# Nanobody variants against an Actinomadura carbohydrate-binding protein

## Target and site

The target was a carbohydrate-binding protein from Actinomadura, and the sequence used here may be only one domain of it. Proteins of this kind recognise sugars, often as modules attached to enzymes that act on polysaccharides. The structures and the outcomes below were both computed: each mutation was judged by how a structure prediction model rated the resulting interface, and nothing was measured in a laboratory.

Target sequence: MAGASGSWLKFADAALGSSTGRVTARVAGTSATTIEVRLDRPDGPRAGTLTVPSTADDYTYKEITAPLTGARGDRDVYLVFKGETRLSTLSLTP

The binder was a nanobody (VHH) of 124 residues, numbered here sequentially along the chain rather than by an antibody scheme.

Starting nanobody: DVQLVESGGGLVQPGGSLRLSCAYSGSSFRLFRADWYRQAPGKERELVAGIYSRDPDYADSTNYADSVKGRFTISRDSAKNTVYLQMNSLKPEDTAVYYCNALFPGSLTARAYWGQGTQVTVSS

Predicted starting complex, target first:
Amino acid sequence: MAGASGSWLKFADAALGSSTGRVTARVAGTSATTIEVRLDRPDGPRAGTLTVPSTADDYTYKEITAPLTGARGDRDVYLVFKGETRLSTLSLTP
Amino acid sequence: DVQLVESGGGLVQPGGSLRLSCAYSGSSFRLFRADWYRQAPGKERELVAGIYSRDPDYADSTNYADSVKGRFTISRDSAKNTVYLQMNSLKPEDTAVYYCNALFPGSLTARAYWGQGTQVTVSS
């Protein structure tokens, strides 16, 4: 499990290049929620939002993706969890 | 690649104690979050305890399933690359295979890994 509501995963000094255009994650959980992609601070500019669906159970994973805007340069990047969800993979890609 | 190895399981009487260890290796990135899960025969795998840090400079935060609060304590020793689950006041319903699950961030990725599990049996 990657986080509970109010927690975050930080990528320090992430090398986003000229543009990092997508976030993709494999998630599981019985409650729908969101994961916000924030720049520089946990309450910083929001580059994107993953919509996390409920799944059949805590071990049934679905792949979700969202576009990112403004994600460029060398930035701290925060994935802010707005509820309980289990995370098996996550990536930031062009 | 990251590998997780659980140990410390065994047979114990009700009221006894065990300390589980989850040793990890193979990542140059810091451990972000580790969880202990358990699975009893015929049941779904359930979260038992978790430990994480909001930021590498912050103290760890912990959470527990209601069924183990006050009896189990999750902790870690970063110098030994190990996460622990101290289990006190064990009950027959704690009988299960215990699994470690750990999330490691990379530069633009994060991935969770599972150990193979360690058996805990609480019986008279």

The site lay on the target's first residues, M1 to K10, and on the strand S88 to L92, with A14, Y59 and R86 at its margins. Much of this surface is apolar (M1, A2, W8, L9, L90, L92), while K10 and R86 add positive charge.

In the starting model, all three CDRs took part. In CDR1, F32 lay against the target's L9, while R33 and D35 reached M1. In CDR2, Y52 touched S7, R54 covered W8, and D55 formed a salt bridge with K10. CDR3 ran along the target strand, with backbone-to-backbone hydrogen bonds from L108 to L92, A110 to L90 and A112 to S88. The framework helped too: Y37 contacted R86, and R45 and W114 met Y59. This nanobody was the first reference.

## D35Y, D55P, G106L

This variant combined three mutations. D35 in CDR1 hydrogen-bonded to the backbone of the target's M1, D55 in CDR2 held the salt bridge with K10, and G106 in CDR3 made only marginal contact with F11. The variant ranked lower than the reference, which was kept. The model did not place the new interface with confidence, so no new contacts can be read from it. Replacing D55 with proline removed the negative charge that faced K10, which may have contributed, but the three effects cannot be separated here.

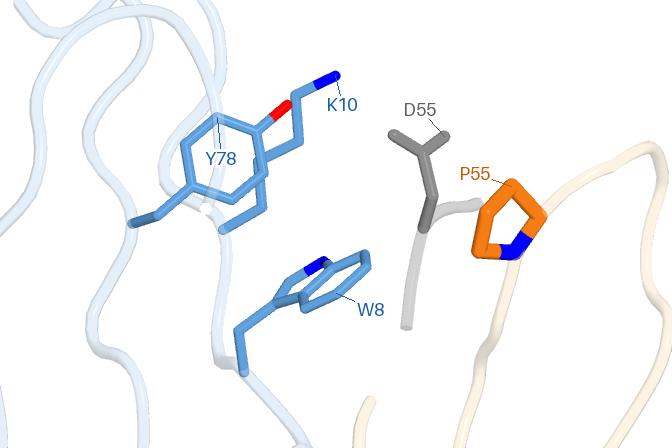
D55P, laid onto the earlier design's pose, with the old side chain in gray, the new one in orange and the target's W8, K10 and Y78 in blue. The close-ups each come from a single predicted structure, whose polar contacts are dashed; the text counts only contacts that most of the models share.

## G106P

Here G106 was changed alone, to proline. The glycine sat in CDR3 and grazed the target's F11 without a substantial contact. The predicted effect was strongly negative, and the reference stayed as it was. No reliable placement came out of the model, so the contacts do not explain the drop. One plausible reason is that proline is far more rigid than glycine and adds bulk to the loop.

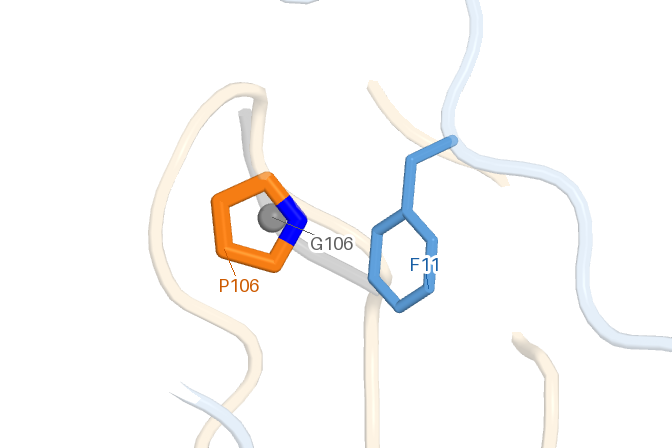
G106P in CDR3, with the target's F11.

## R33Y

R33 in CDR1 hydrogen-bonded to the backbone of the target's M1 and lay against M1 and A2. This mutation replaced the charged side chain with an aromatic one. The modelled interface improved, and R33Y was carried into the reference. Y33 kept its contact with M1 but lost the arginine's hydrogen bond, and the salt bridge between the nanobody's D55 and the target's K10 was also absent from this model. The gain therefore came despite fewer polar contacts. The likely reason is that a tyrosine ring suits the apolar side chain of M1 better than a charged arginine does.

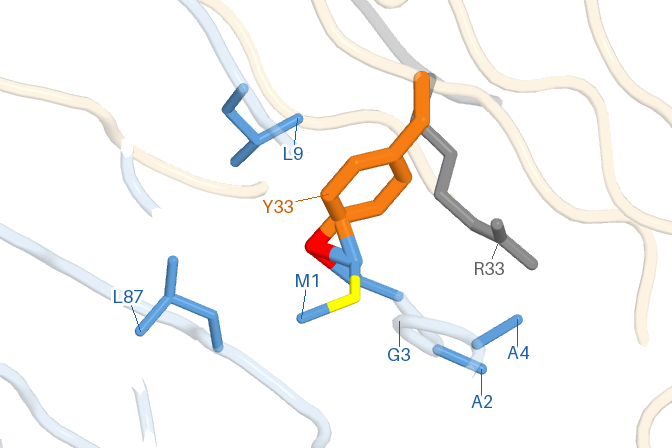
R33Y in CDR1, with the target's M1, A2, G3, A4, L9 and L87.

## A110I

A110 sat in the part of CDR3 that paired with the target strand, sharing a backbone-to-backbone hydrogen bond with L90. Isoleucine keeps the position apolar but is considerably larger. Predicted affinity was much lower, and the reference did not change. The model gave no trustworthy arrangement for I110. The small alanine probably fitted a space too tight for a branched side chain.

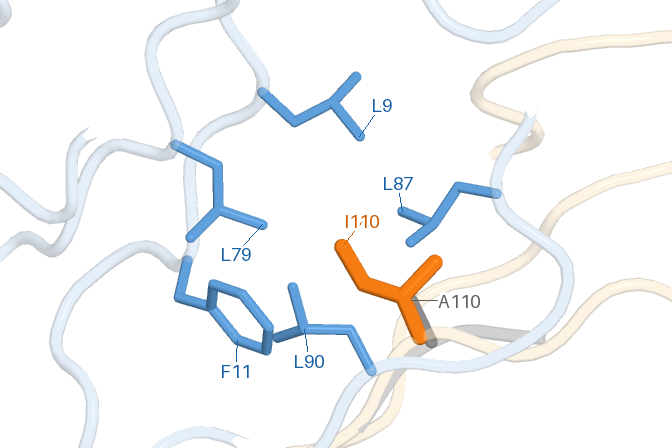
A110I in CDR3, with the target's L9, F11, L79, L87 and L90.

## G106L

This variant tested leucine at G106 by itself, in the reference that carried Y33. The glycine still had only a slight contact with the target's F11. The variant ranked lower, and G106 was retained. L106 found no lasting contact on the target, so its added apolar surface was probably of little use there. Because leucine was unfavourable alone, it may also have weighed on the earlier D35Y, D55P, G106L variant, though that does not clear the other two mutations.

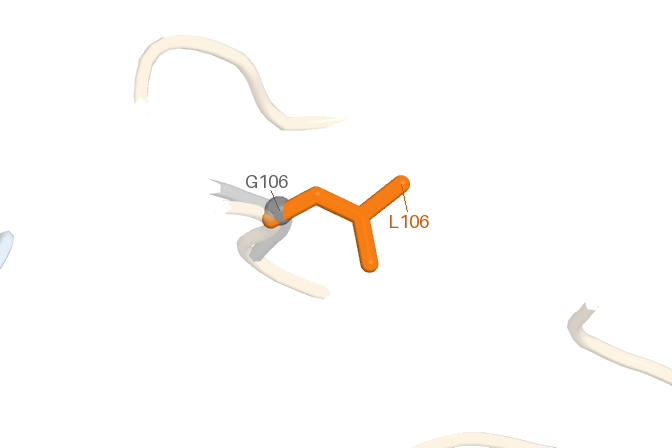
G106L in CDR3, where no target residue is close enough to be drawn.

## L103R

L103, near the start of CDR3, rested against the target's L87, one leucine against another. Arginine put a long, positively charged side chain in its place. The modelled interface deteriorated severely, and L103 stayed in the reference. The new side chain could not be positioned with confidence. A charge placed where two apolar side chains had met is the simplest explanation.

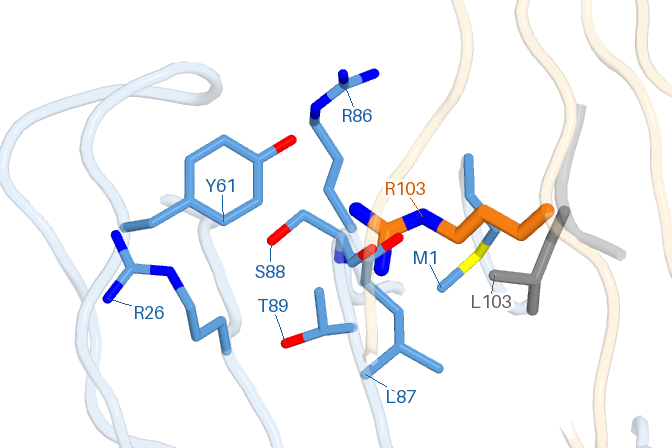
L103R, laid onto the earlier design's pose, with the target's M1, R26, Y61, R86, L87, S88 and T89.

## D35F, R54Y, A110F

Three positions changed together. D35 hydrogen-bonded to the backbone of the target's M1 and also lay against that residue, R54 in CDR2 covered W8, and A110 paired through its backbone with L90. The predicted effect was strongly negative, so none of the three was adopted. The model was unsure of the whole arrangement. Phenylalanine at 110 is bulky, and isoleucine had already done badly there alone, so crowding may have played a part. The shares of D35F and R54Y remain unknown.

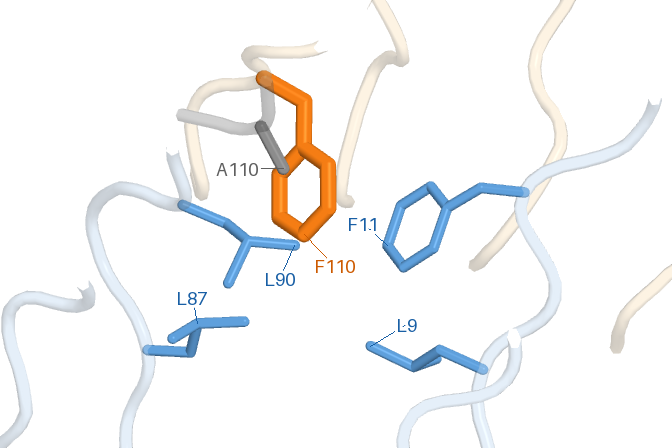
A110F in CDR3, with the target's L9, F11, L87 and L90.

## D35Y, R54I, T109F

This combination again replaced D35, with its contacts to the target's M1, and R54, with its contact to W8. It also changed T109 in CDR3, which touched S91. The variant ranked far lower, and the reference was unchanged. No dependable contacts emerged for Y35, I54 or F109. Both this variant and the previous one lost the aspartate that had bonded to M1's backbone, which may matter, but D35 was never changed alone.

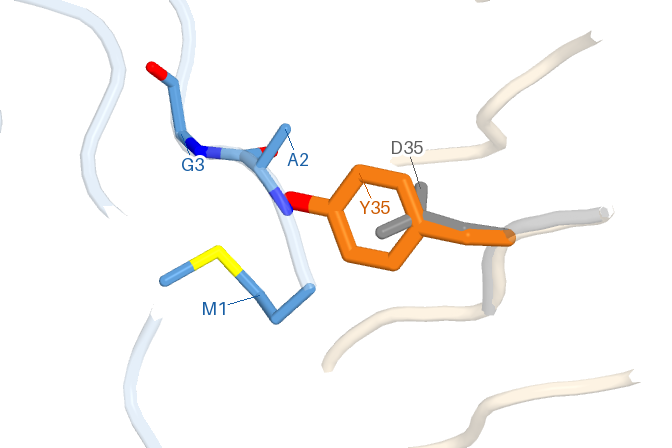
D35Y, laid onto the earlier design's pose, with the target's M1, A2 and G3.

## F32L

F32 in CDR1 lay across the target's L9, K10 and F11. Leucine is also apolar, but it is smaller and has no aromatic ring. Predicted affinity was lower, and F32 was kept. L32 held on to L9 alone, losing K10 and F11. The smaller side chain probably covered too little of the target.

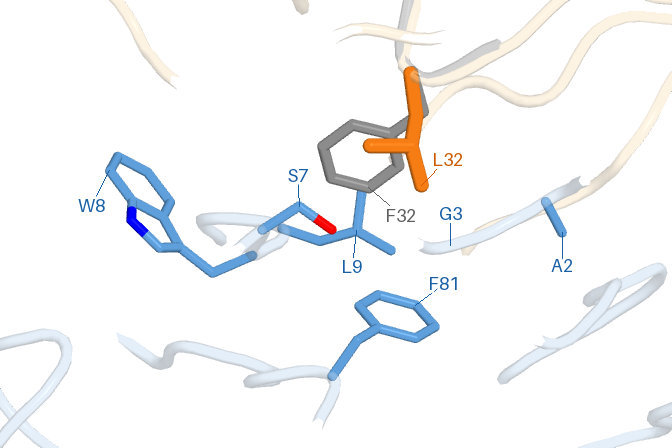
F32L, with the old binder laid onto the new pose and the target's A2, G3, S7, W8, L9 and F81.

## Y33L

The tyrosine introduced at position 33 rested on the target's M1, and this variant exchanged it for leucine. The modelled interface deteriorated, and Y33 remained in the reference. L33 touched A2 instead of M1. Being apolar was apparently not enough at this position, and the larger aromatic side chain appears to be the better match.

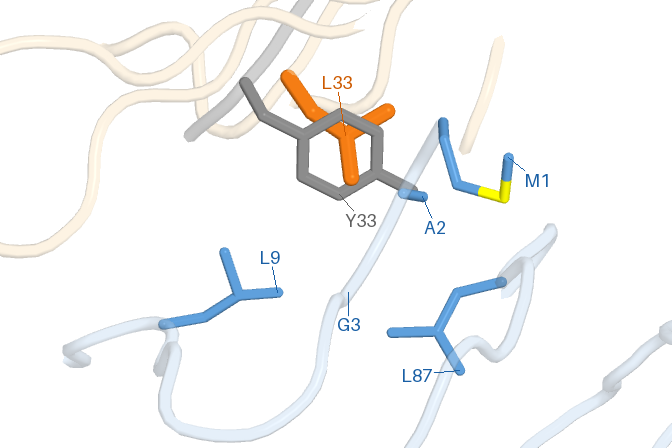
Y33L in CDR1, with the target's M1, A2, G3, L9 and L87.

## P105V

P105 in CDR3 made little more than passing contact with the target's F11. Valine is similar in size and apolar, but lacks proline's rigid ring. The variant ranked higher, and P105V joined R33Y in the reference. V105 now sat firmly against L9 and F11. Elsewhere, the nanobody's R30 gained a hydrogen bond to the backbone of K10, and R54 gained one to the backbone of G6. F32 moved off K10 and F11 and onto W8. The apolar contact made by valine probably helped, alongside these wider shifts.

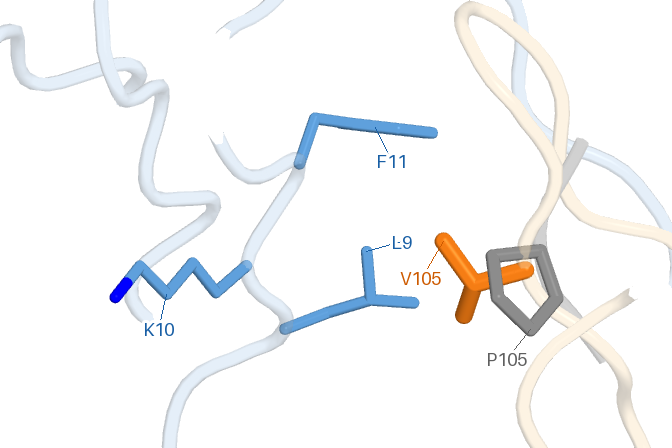
P105V in CDR3, with the target's L9, K10 and F11.

## Y52H, L103I, R111V

Before these mutations, Y52 in CDR2 touched the target's S7, while in CDR3 L103 lay against L87 and R111 against T89. The predicted effect of the combination was negative, and the reference was kept. I103 and V111 preserved the contacts of the residues they replaced, but H52 had no stable partner. Two hydrogen bonds to the target's backbone also vanished, from Y33 to L87 and from R54 to G6. Those losses may account for the lower rank, though they cannot be pinned on one mutation.

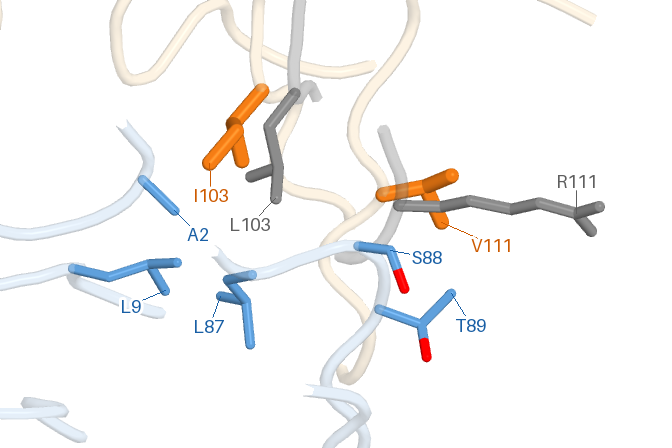
L103I and R111V in CDR3, with the target's A2, L9, L87, S88 and T89.

## Y52I, L103M, S107R

Y52 and L103 again started from their contacts with the target's S7 and L87. The third position, S107 in CDR3, only skimmed F11 and A14. The modelled interface improved, and all three mutations entered the reference. M103 reached S88 and T89 as well as L87, and D35 regained its contact with M1's side. I52 had only faint contact with M1 and G3, and R107 touched the target no more firmly than the serine had. The longer, flexible methionine is the most visible source of new contact, but the three were not separated.

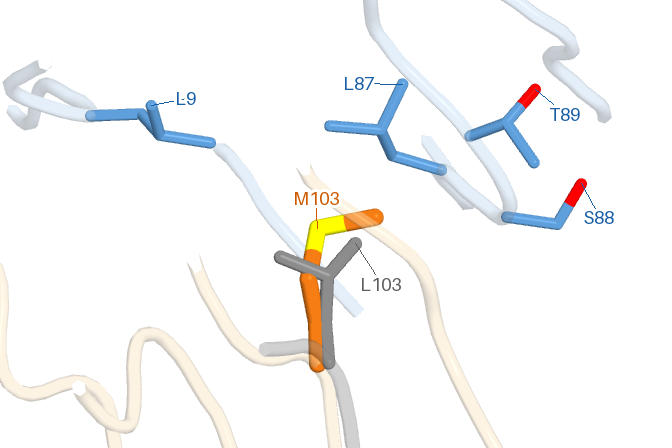
L103M in CDR3, with the target's L9, L87, S88 and T89.

## S28G, R54P, R111T

S28 in CDR1 had no lasting contact with the target. R54 hydrogen-bonded to the backbone of the target's G6 and covered W8, while R111 lay against T89. The variant ranked level with the reference, which was not replaced. P54 still covered W8 and exchanged the arginine's bond for a backbone-to-backbone one with K10, which D55 now also touched. T111 made lighter contact with S88 and T89, and G28 made none. The gains and losses appear to have balanced.

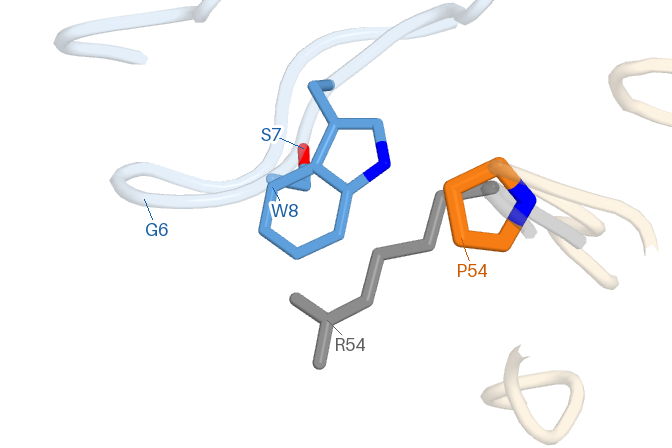
R54P in CDR2, with the target's G6, S7 and W8.

## R54P

This variant carried only the proline, in place of the R54 that bonded to the backbone of the target's G6 and covered W8. Predicted affinity was essentially unchanged, and R54 stayed in the reference. The contacts matched those of the triple variant: W8 stayed covered, the bond to G6 gave way to a backbone-to-backbone bond with K10, and D55 touched K10. One polar contact had apparently compensated for the other.

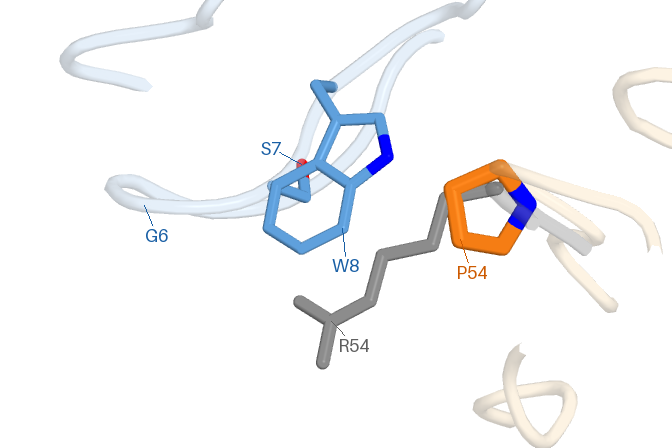
R54P alone in CDR2, with the target's G6, S7 and W8.

## M103L, L108N, R111Y

M103 spanned the target's L87, S88 and T89. L108 lay against A14 and L92 while pairing through its backbone with L92, and R111 touched T89. The variant ranked lower, and the reference held. L103 was back to touching L87 alone, and R54 lost its bond to G6's backbone. Yet N108 gained hydrogen bonds to the backbone of A15 and L92, Y111 kept T89, and R107 formed a salt bridge with D13. The contact list therefore does not explain the result. Polar asparagine in place of leucine beside A14 and L92 may have cost something, but that was not isolated.

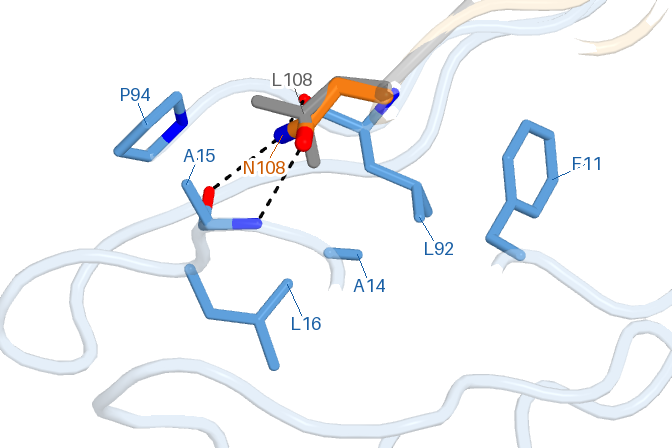
L108N in CDR3, with the target's F11, A14, A15, L16, L92 and P94.

## A110M

A110 still paired through its backbone with the target's L90. Methionine is long but unbranched, unlike isoleucine. The predicted effect was strongly negative, and alanine was retained. This time the backbone pairing survived, and M110 even touched F11 and L79. However, the nanobody's F32 lost its contacts with A2, W8 and F81. Fitting the longer side chain probably disturbed the neighbouring aromatic contact.

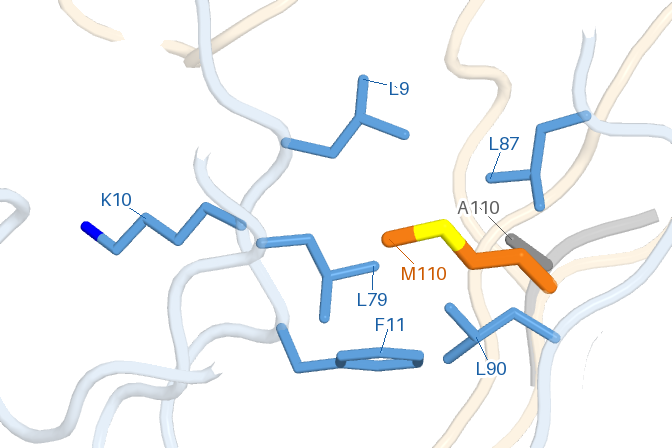
A110M in CDR3, with the target's L9, K10, F11, L79, L87 and L90.

## G106V

G106 continued to make only slight contact with the target's F11, and valine was the side chain tested here. The modelled interface deteriorated severely, leaving the glycine in place. V106 found no stable contact of its own. F32 shifted back towards K10 and F11, giving up A2, W8 and F81. The added bulk probably displaced the surrounding contacts without supplying a useful one.

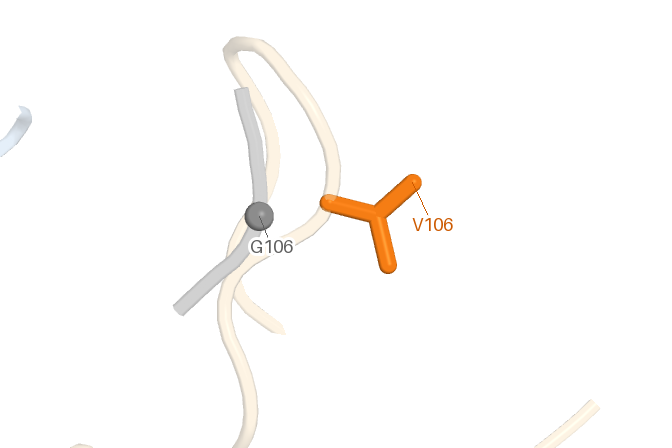
G106V in CDR3, where no target residue is close enough to be drawn.

## F32Y

F32 now lay among the target's A2, W8, L9 and F81. Tyrosine keeps the aromatic ring and adds a hydroxyl group. The variant ranked about equal to the reference, and F32 was kept. Y32 preserved all four contacts and added a hydrogen bond to S7. That extra bond brought no visible gain, possibly because the hydroxyl gave up water to form it.

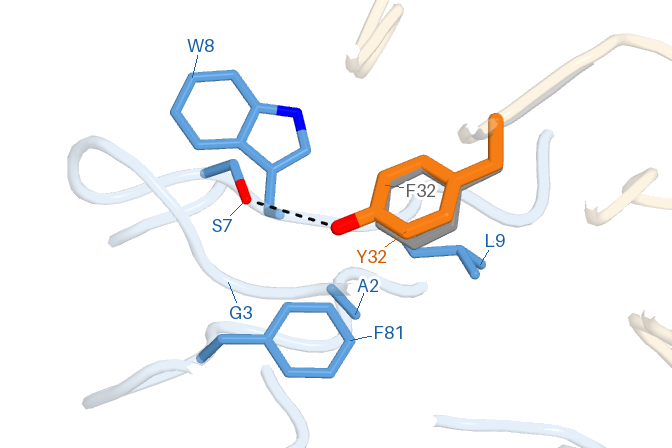
F32Y in CDR1, with the target's A2, G3, S7, W8, L9 and F81.

## The final design

The last reference was the best design overall. It carried R33Y, Y52I, L103M, P105V and S107R, and it ranked far higher than the starting nanobody, with a confidently modelled interface.

Final nanobody: DVQLVESGGGLVQPGGSLRLSCAYSGSSFRLFYADWYRQAPGKERELVAGIISRDPDYADSTNYADSVKGRFTISRDSAKNTVYLQMNSLKPEDTAVYYCNAMFVGRLTARAYWGQGTQVTVSS

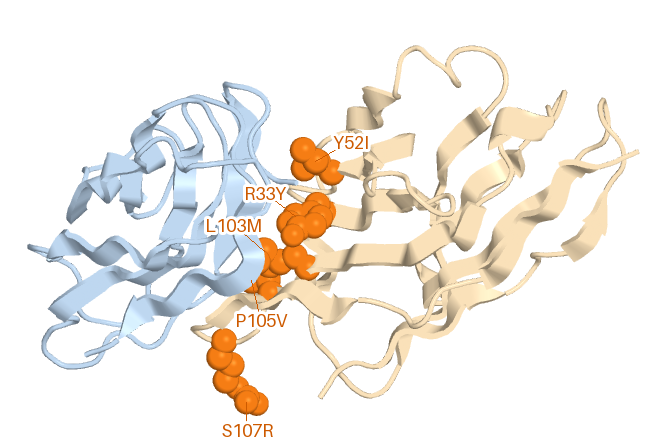
The whole final complex, with the target in pale blue, the binder in pale orange and the side chains that differ from the start as orange spheres.

## What this target wants from a binder

The predictions favour aromatic side chains in CDR1 against the target's apolar first strand. At 32, phenylalanine and tyrosine were equivalent and leucine was worse. At 33, tyrosine outranked both arginine and leucine. D35 is best kept as the partner of M1's backbone, although its replacements were tried only in combinations.

In CDR2, an acidic residue at 55 suits the positive charge of K10, but that too rests on a combined variant. Position 54 accepted arginine or proline equally. Isoleucine at 52 came with an improvement, without proof that it caused it.

CDR3 carries the pairing with the target strand, and its side chains need careful sizing. Position 110 favours alanine: isoleucine and methionine each did great damage alone, and phenylalanine failed in company. Position 106 favours glycine, since proline, leucine and valine were all unfavourable. Position 105 favours valine over proline, for its contact with L9 and F11. Position 103 calls for an apolar side chain and not arginine. Methionine there looks promising, but it was never tested apart from its companions. Leucine at 108 is the safer choice beside A14 and L92, with the same caution.

Above all, the predictions advise against adding bulk where CDR3 runs close to the target, and against placing charge on its apolar patches. More contacts did not always mean a better rank, so a new hydrogen bond or salt bridge should not be taken as a gain by itself.